Interviewer: The target is an archaeal AMMECR1 domain-containing protein, or possibly one domain of it, and the starting design is a 69-residue minibinder.

Target: MITEKEQKFLLELARNAIIRYPGNVDIDENKIPKKLKEKKGIFVTLNLNDELRGCIGNLLPSDSIYKSVIENAVNAAYNDYRFTEVTKKEIDSLKIEISILTEPVKLNFIDSNNLLKKLDKKEGVILKKGQKMATFLPQVWEQINDKEEFLEHLCMKAGLNGDSWKNGDIEIDTYRVEKFGE

Starting design: NPLTLEEKRAKFRAFKAEYEALVRELERRGSPEARRKLRELKLMFRFLVNGSPVEMLDRWLEIFKKLVQ

Here is the predicted structure of the unmutated complex.
């Protein structure tokens, strides 16, 4: 868990990265809390008028939390192909939300029935088969509450047949999300 | 050459327009079966497309069209 002070720092950092783009934020690395130098999956979500305006993140740890916040904020604002670039007029009205993911851990299961028993609806789920992979964040459970339906759609998102989770060649990882916003 | 961001945006706009046409068709039918399909279609759009590479949009559209048939 990061502190409220660290949350405010990351939210301000994300906002400044968007404002200063294509320039860079000015960072004194010696003043960055050690916790924010840890490598975690990070999603930055931008809302405008209570609607999604952009959302970019990395599921797997690739860089420190603070660097990932900078990169993902810029990409959410300017490089999300679902949306046009955020305009200067919109910036003050943006609401920023940051999600910090725990390290995914393998979920061990014997068979498909055991998998269903072990799934926890408070967790995000990563489904993998060979090179194919997809994830649902924990909030997806609010819309797809049935475990079999959840796994079916997750298979489809990975580019697999919807019943692929019943086969023995599927790997499942789970993770938790710490989410905070403006 | 990989697609530019603007080319990706154009592909997404075209994809979204086709999705919206499928939504309107199901709304026009209005039957209990069409309403069930509409809920499923919207669920797939919301959760399958999110985070997908642009190369997957054609596959999603194939799946959507098959559902709506």
């Amino acid at each position: 868990m990061i502190t409220e002070k660290e949350q405010k720092f990351l939210l301000e950092l994300a906002r400044n990265a968007i404002i200063r783009y294509p320039g860079n934020v000015d960072i004194d690395e010696n003043k960055i809390p050690k916790k924010l130098k840890e490598k975690k999956g990070i999603f930055v979500t931008l809302n405008l008028n209570d609607e999604l305006r952009g959302c970019i993140g990395n599921l797997l740890p690739s860089d420190s939390i603070y660097k990932s916040v900078i990169e993902n904020a810029v990409n959410a604002a300017y490089n999300d192909y679902r949306f046009t670039e955020v305009t200067k007029k919109e910036i003050d009205s943006l609401k920023i939300e940051i999600s910090i993911l725990t390290e995914p851990v393998k979920l061990n299961f014997i068979d498909s029935n055991n998998l269903l028993k072990k799934l926890d609806k408070k967790e995000g789920v990563i489904l993998k088969k060979g090179q194919k992979m997809a994830t649902f964040l924990p909030q997806v459970w609010e819309q797809i509450n049935d475990k079999e339906e959840f796994l079916e759609h997750l298979c489809m998102k990975a580019g697999l047949n919807g019943d692929s989770w019943k086969n023995g060649d599927i790997e499942i990882d789970t993770y938790r999300v710490e989410k905070f916003g403006e | 050459n990989p697609l530019t961001l603007e080319e990706k945006r154009a592909k997404f706009r075209a994809f979204k327009a086709e999705y919206e046409a499928l939504v309107r068709e199901l709304e026009r039918r209005g039957s209990p079966e069409a309403r069930r399909k509409l809920r499923e279609l919207k669920l797939m759009f919301r959760f399958l497309v999110n985070g997908s590479p642009v190369e997957m949009l054609d596959r999603w559209l194939e799946i959507f069209k098959k559902l709506v048939q």

How does it sit?

Designer: Every structure and outcome here is computed, and nothing is measured. The binder's first helix meets a target loop, with Leu5, Lys8, Arg9 and Phe12 gathered around the target's Tyr81. Its second helix lays Leu43, Phe47 and Leu48 across a patch that includes the target's Phe136, Ile144, His153 and Lys157. The binder's Asn50, in a loop, reaches the target's Arg82, while Val54 and Trp60 add contacts from the third helix.

Interviewer: With that as the reference, what do K8L and L57I do?

Designer: The design ranks lower. In the binder's first helix, Leu8 rests on the target's Tyr81 as lysine does. In the third, Ile57 gives up leucine's faint contact with the same ring. These small changes don't clearly explain the drop.

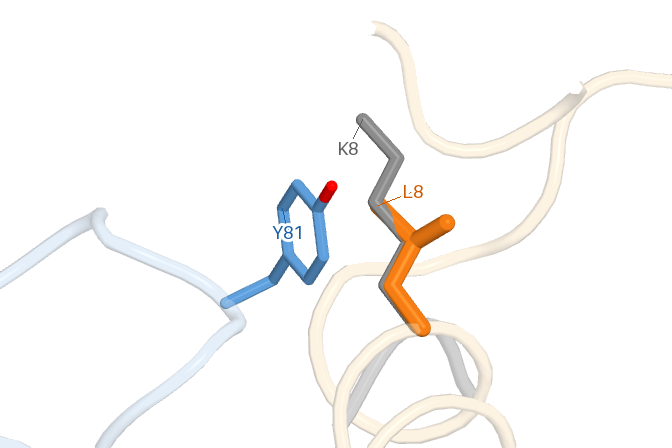
K8L beside the target's Tyr81, with the old side chain gray, the new one orange and target residues blue. Throughout, dashed lines are the polar contacts of just the one model drawn; a bond that most other predictions lack is treated as absent in the text.

Interviewer: How about F12M with R46Y?

Designer: It ranks far lower. Methionine still reaches the target's Tyr81 and Arg82, but offers no flat ring for them to lie against. In the second helix, Tyr46 loses arginine's contact with the target's Gln143. Either mutation could be responsible.

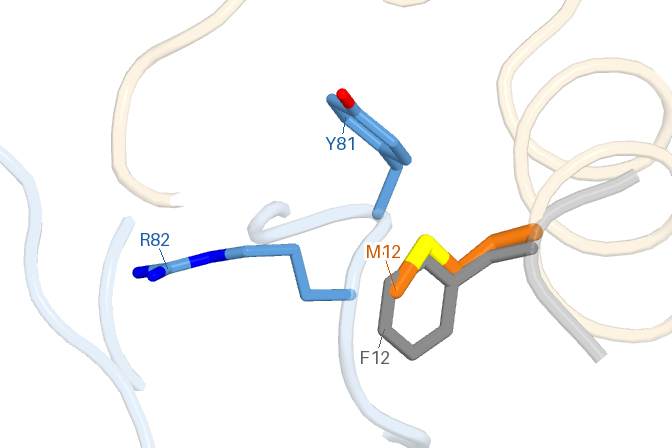
F12M with the target's Tyr81 and Arg82.

Interviewer: And L43S with R46N?

Designer: This is expected to be a much weaker binder. Leucine covers the target's Ile144 and His153, whereas the small, polar serine only grazes the histidine. Asn46 no longer holds the target's Gln143, so shortening both side chains probably leaves this patch poorly covered.

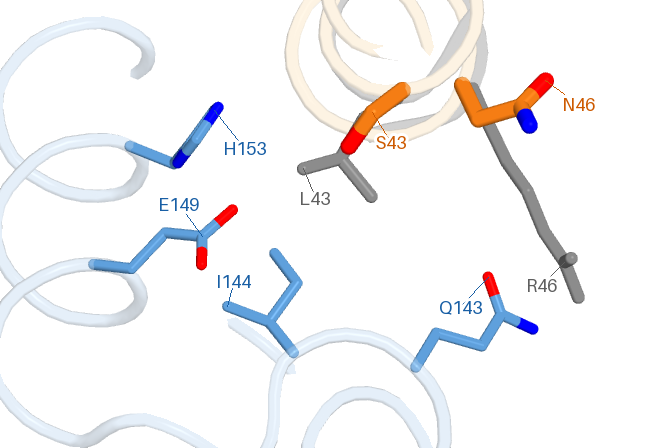
L43S and R46N near the target's Gln143, Ile144, Glu149 and His153.

Interviewer: What happens with R9Y and L43I?

Designer: The design is far inferior by the score, and has no reliable placement on the target. In the reference, the binder's Arg9 hydrogen-bonds to the backbone of the target's Tyr78 and Phe83. Tyrosine is unlikely to reproduce that, though the accompanying change of shape at position 43 prevents a firm attribution.

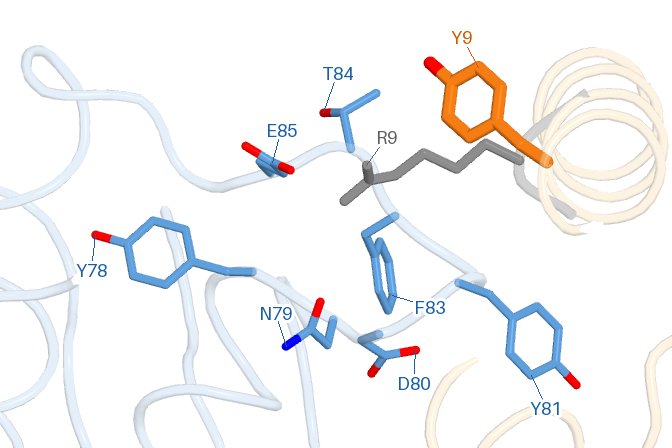
R9Y beside the target's Tyr78, Tyr81, Phe83 and neighboring residues.

Interviewer: What about L5M and E40S?

Designer: The ranking is about the same, so the reference stays. Met5, also hydrophobic, keeps leucine's contacts with the target's Asn79 and Tyr81. Ser40 sheds both a hydrogen bond to the target's His153 and an awkward closeness to its like-charged Glu149. Those effects may cancel.

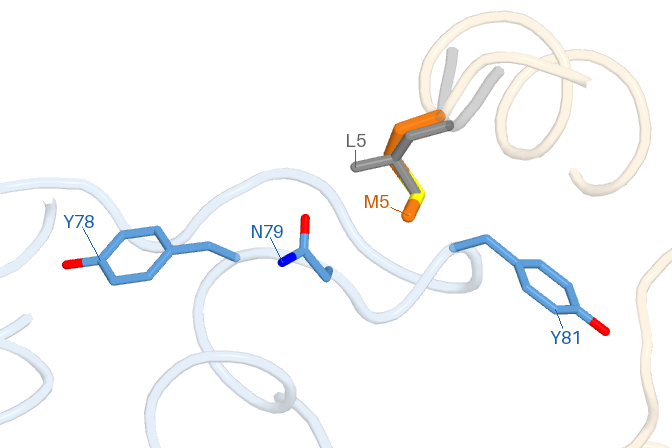
L5M with the target's Tyr78, Asn79 and Tyr81.

Interviewer: And L48Y with N50D?

Designer: They are predicted to improve binding. Tyr48 keeps leucine's packing against the target's His153, Met156 and Lys157, and adds hydrogen bonding to the histidine's side chain and backbone. Asp50 turns a hydrogen bond with the target's positive Arg82 into a salt bridge. Both plausibly help, and both carry forward in the new reference.

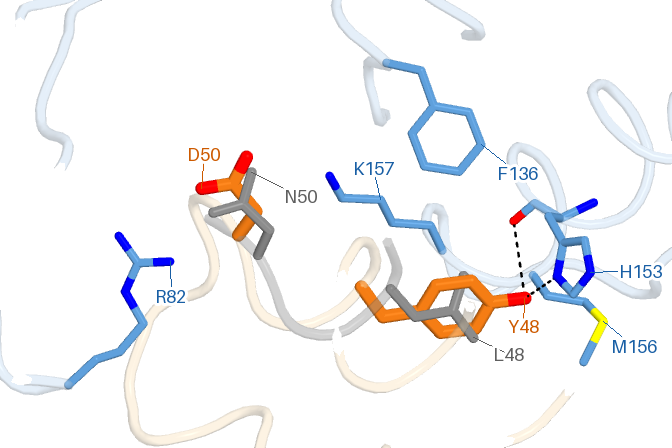
L48Y and N50D among the target's Arg82, Phe136, His153, Met156 and Lys157.

Interviewer: From there, what do F12I and Y48A do?

Designer: That design ranks far lower, with no dependable pose. The binder loses one ring from the target's Tyr81 and Arg82, and another from its His153, Met156 and Lys157. Weakening both patches at once may leave too little to anchor it.

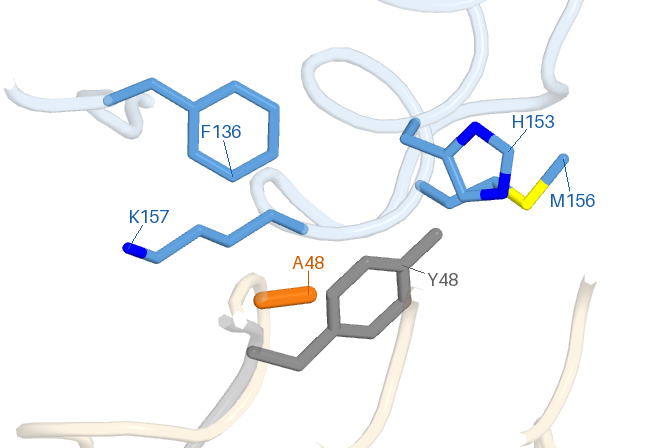
Y48A near the target's Phe136, His153, Met156 and Lys157.

Interviewer: How do R9E and E40L fare?

Designer: They are predicted to impair binding greatly. In this reference, Arg9 also forms a salt bridge with the target's Glu85. Glutamate reverses the charge and cannot donate the backbone hydrogen bonds, leaving only contact with the target's Tyr81. Leu40 merely brushes the target's His153. I suspect position 9 most, though it isn't isolated.

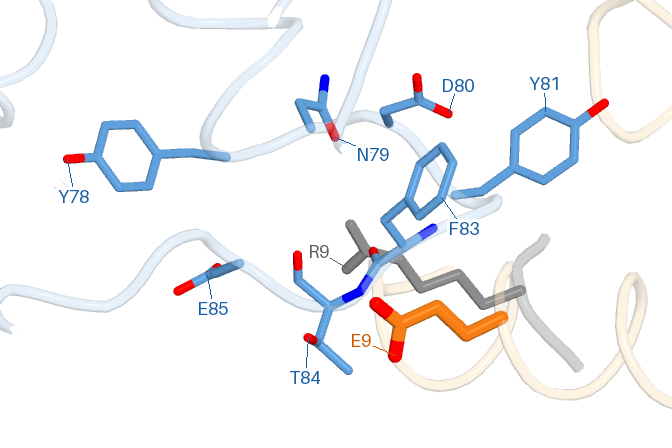
R9E with the target's Tyr78, Tyr81, Phe83, Glu85 and their neighbors.

Interviewer: What about F47R with Y48F?

Designer: A weaker binder is expected. Arg47 still lies against the target's Phe136 and Val140 and gains a hydrogen bond to Gln143, but it puts a charge on a hydrophobic surface. Phe48 keeps the packing and loses the hydrogen bonding to the target's His153. Either could account for the decline.

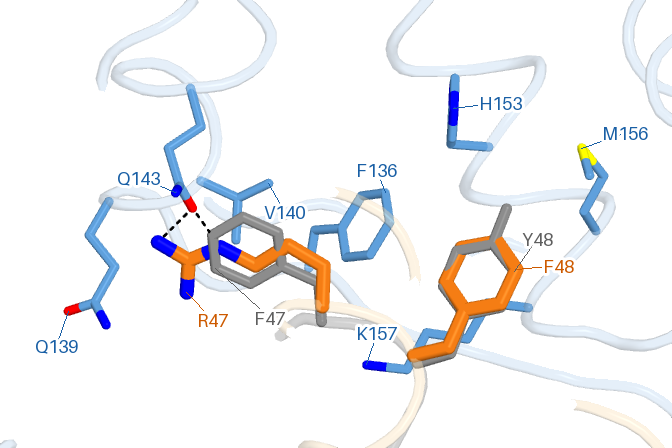
F47R and Y48F near the target's Phe136, Val140, Gln143, His153 and Lys157.

Interviewer: And L5V with F12D?

Designer: By the score, it is far inferior. The shorter Val5 leaves the target's Tyr81 and only skims Asn79. Asp12 still touches the target's Tyr81 and Arg82, yet forms no salt bridge with the arginine. A small carboxylate seems a poor substitute for a broad ring here.

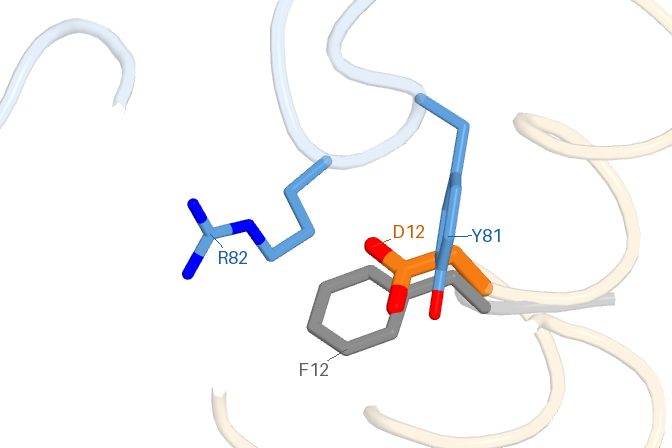
F12D against the target's Tyr81 and Arg82.

Interviewer: What comes of F12G and L43E?

Designer: The design ranks far lower, and its position on the target is uncertain. Glycine removes the side chain that covers the target's Tyr81 and Arg82. Glutamate brings a negative charge toward the target's hydrophobic Ile144 and acidic Glu149, which is probably unfavorable too.

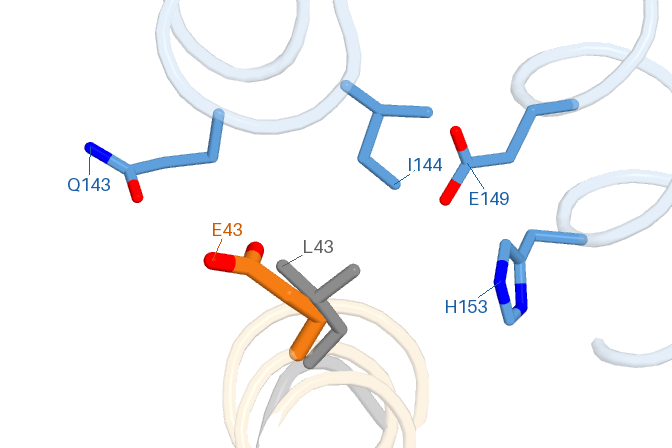
L43E, laid onto the reference's pose, near the target's Gln143, Ile144, Glu149 and His153.

Interviewer: How about K8R with F12L?

Designer: Binding is predicted to be greatly impaired. Arg8 gains a hydrogen bond to the target's Tyr81, but Leu12 no longer reaches the target's Arg82. The binder shifts, its Leu5 loses contact, and its Arg9 releases the backbone of the target's Tyr78. Being hydrophobic may not be enough at position 12.

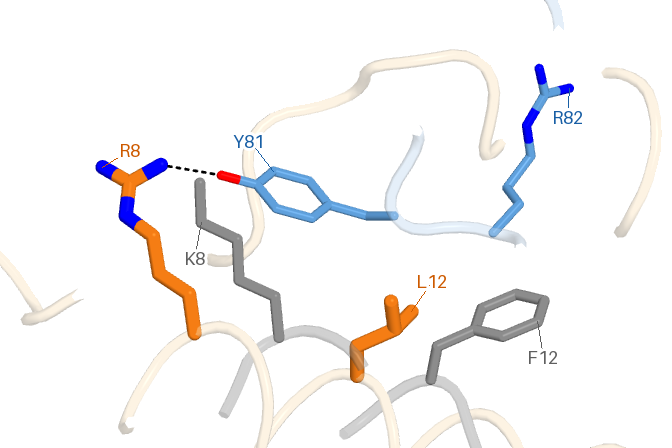
F12L and K8R beside the target's Tyr81 and Arg82.

Interviewer: And L43I with W60Y?

Designer: This design is superior by the score and becomes the reference, with both mutations kept. Ile43 sits on the target's Ile144 just as leucine does. In the third helix, Tyr60 keeps tryptophan's packing on the target's Lys157 and adds a hydrogen bond to its backbone, a plausible source of the gain. The binder's Met44 and Val49 also come into contact with the target's His153 and Arg82, respectively, although Tyr48 loses its backbone hydrogen bond. Since isoleucine is accommodated here, R9Y looks the likelier culprit in their earlier pairing.

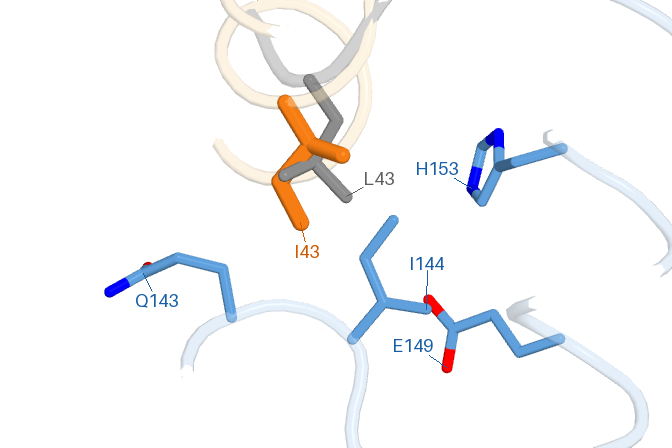
L43I among the target's Gln143, Ile144, Glu149 and His153.

Interviewer: What do R9F and M44N do to that reference?

Designer: The result ranks far lower and lacks a trustworthy pose. Phenylalanine's ring cannot supply arginine's hydrogen bonds to the backbone of the target's Tyr78 and Phe83. Asparagine also replaces the methionine resting on the target's His153 with something shorter and polar, so both may contribute.

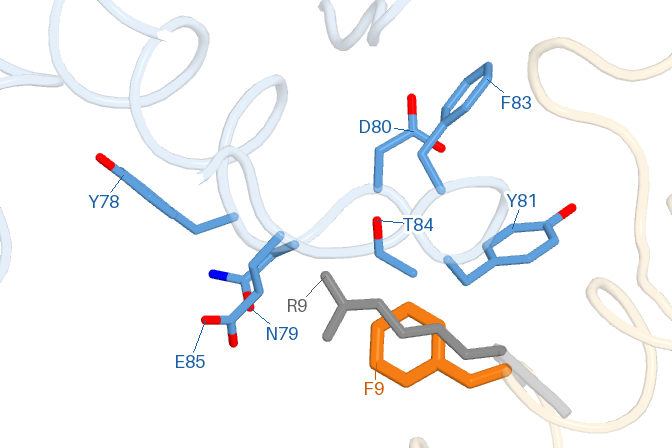
R9F near the target's Tyr78, Tyr81, Phe83 and surrounding residues.

Interviewer: What about L5S and I43Y?

Designer: I expect a weaker binder from the prediction. Ser5 hydrogen-bonds to the target's Asn79 but abandons Tyr81, trading hydrophobic cover for a polar contact. Tyr43 still meets the target's Ile144, its extra bulk bringing no new partner.

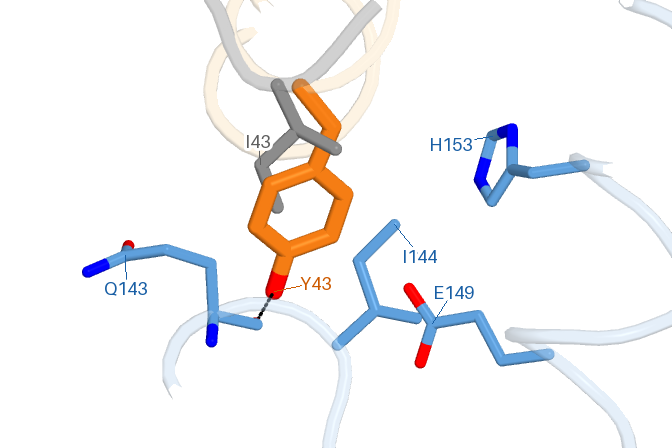
I43Y with the target's Gln143, Ile144, Glu149 and His153.

Interviewer: And F12V with V54T?

Designer: That pair ranks far lower. Val12 retains the target's Tyr81 but misses Arg82, while the more polar Thr54 hardly reaches Tyr81. The binder's Arg9 also lets go of the target's Phe83 backbone and Thr84, suggesting that the contacts around this loop support one another.

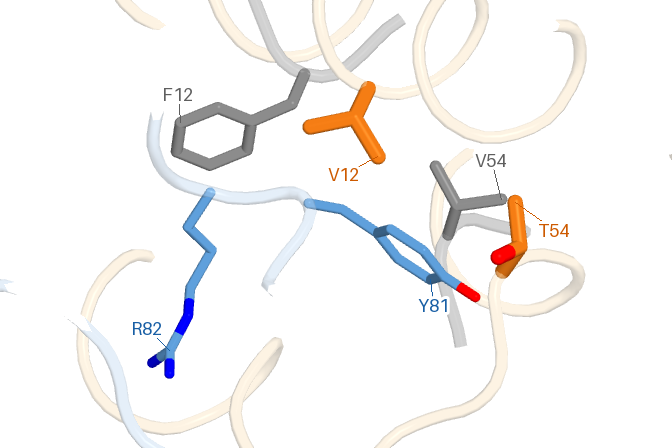
F12V and V54T beside the target's Tyr81 and Arg82.

Interviewer: How does Y48F with V49N come out?

Designer: It is far inferior by the score, with no convincing placement. Phe48 lacks the hydroxyl that bonds to the target's His153, and Asn49 makes a hydrophobic contact with the target's Arg82 polar. The earlier design containing Y48F keeps its pose, so V49N or the combination may be the larger problem.

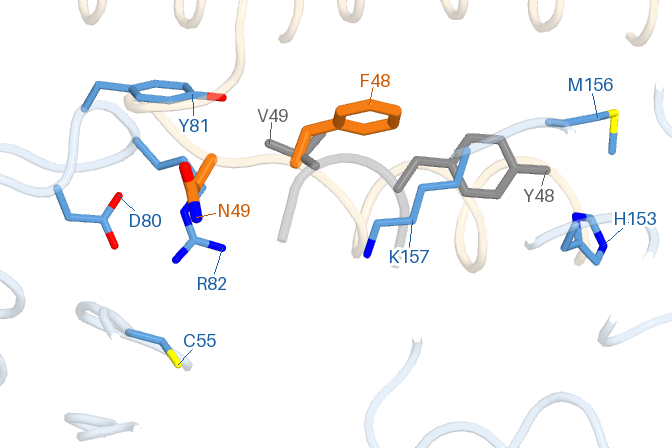
Y48F and V49N, laid onto the reference's pose, near the target's Tyr81, Arg82, His153, Met156 and Lys157.

Interviewer: And M44L with Y60W?

Designer: These are predicted to impair binding. Leu44 makes only glancing contact with the target's His153, where methionine packs against it. Trp60 still rests on the target's Lys157 but loses the backbone hydrogen bond. That fits a useful role for the Tyr60 hydroxyl without isolating it.

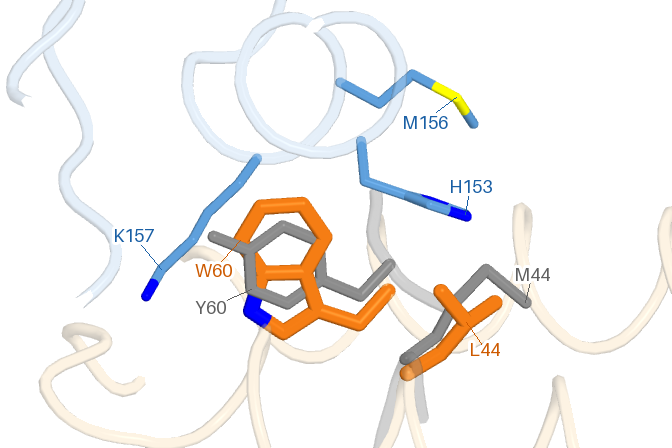
Y60W and M44L near the target's His153, Met156 and Lys157.

Interviewer: Which design is best overall?

Designer: The one carrying L43I, L48Y, N50D and W60Y. It ranks far higher than the start, and its predicted interface is confident.

Final design: NPLTLEEKRAKFRAFKAEYEALVRELERRGSPEARRKLRELKIMFRFYVDGSPVEMLDRYLEIFKKLVQ

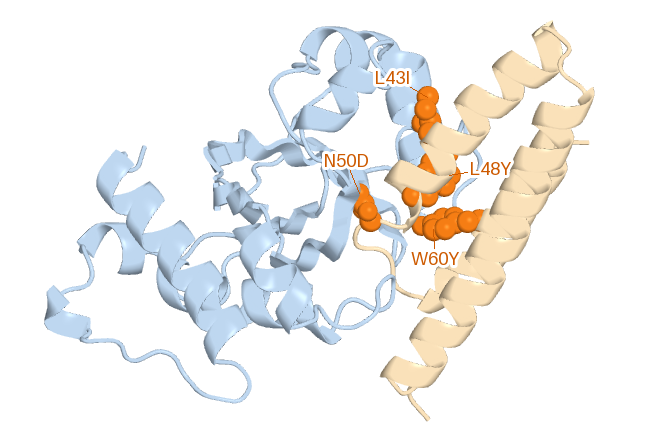
The final complex, with the target pale blue, the binder pale orange and side chains that differ from the start as orange spheres.

Interviewer: So what does this target want from a binder?

Designer: The predictions favor holding two patches together. At the target's loop, they favor the binder's Arg9 for backbone hydrogen bonds and Phe12 for covering the target's Tyr81 and Arg82. Every design that replaces either ranks far lower, although always alongside another mutation. Leucine or methionine at binder position 5 and valine at 49 and 54 supply hydrophobic support, and Asp50 complements the target's Arg82.

On the helical patch, they favor a medium-sized aliphatic residue at binder position 43, methionine at 44 and phenylalanine at 47. Tyrosines at 48 and 60 combine packing with hydrogen bonds to the target's His153 and Lys157 backbone, respectively. Position 40 appears more forgiving. The predictions argue against shrinking the hydrophobic contacts, putting charge on them, or giving up their packing for a new hydrogen bond. The favored polar groups are those that find a partner while the packing stays intact.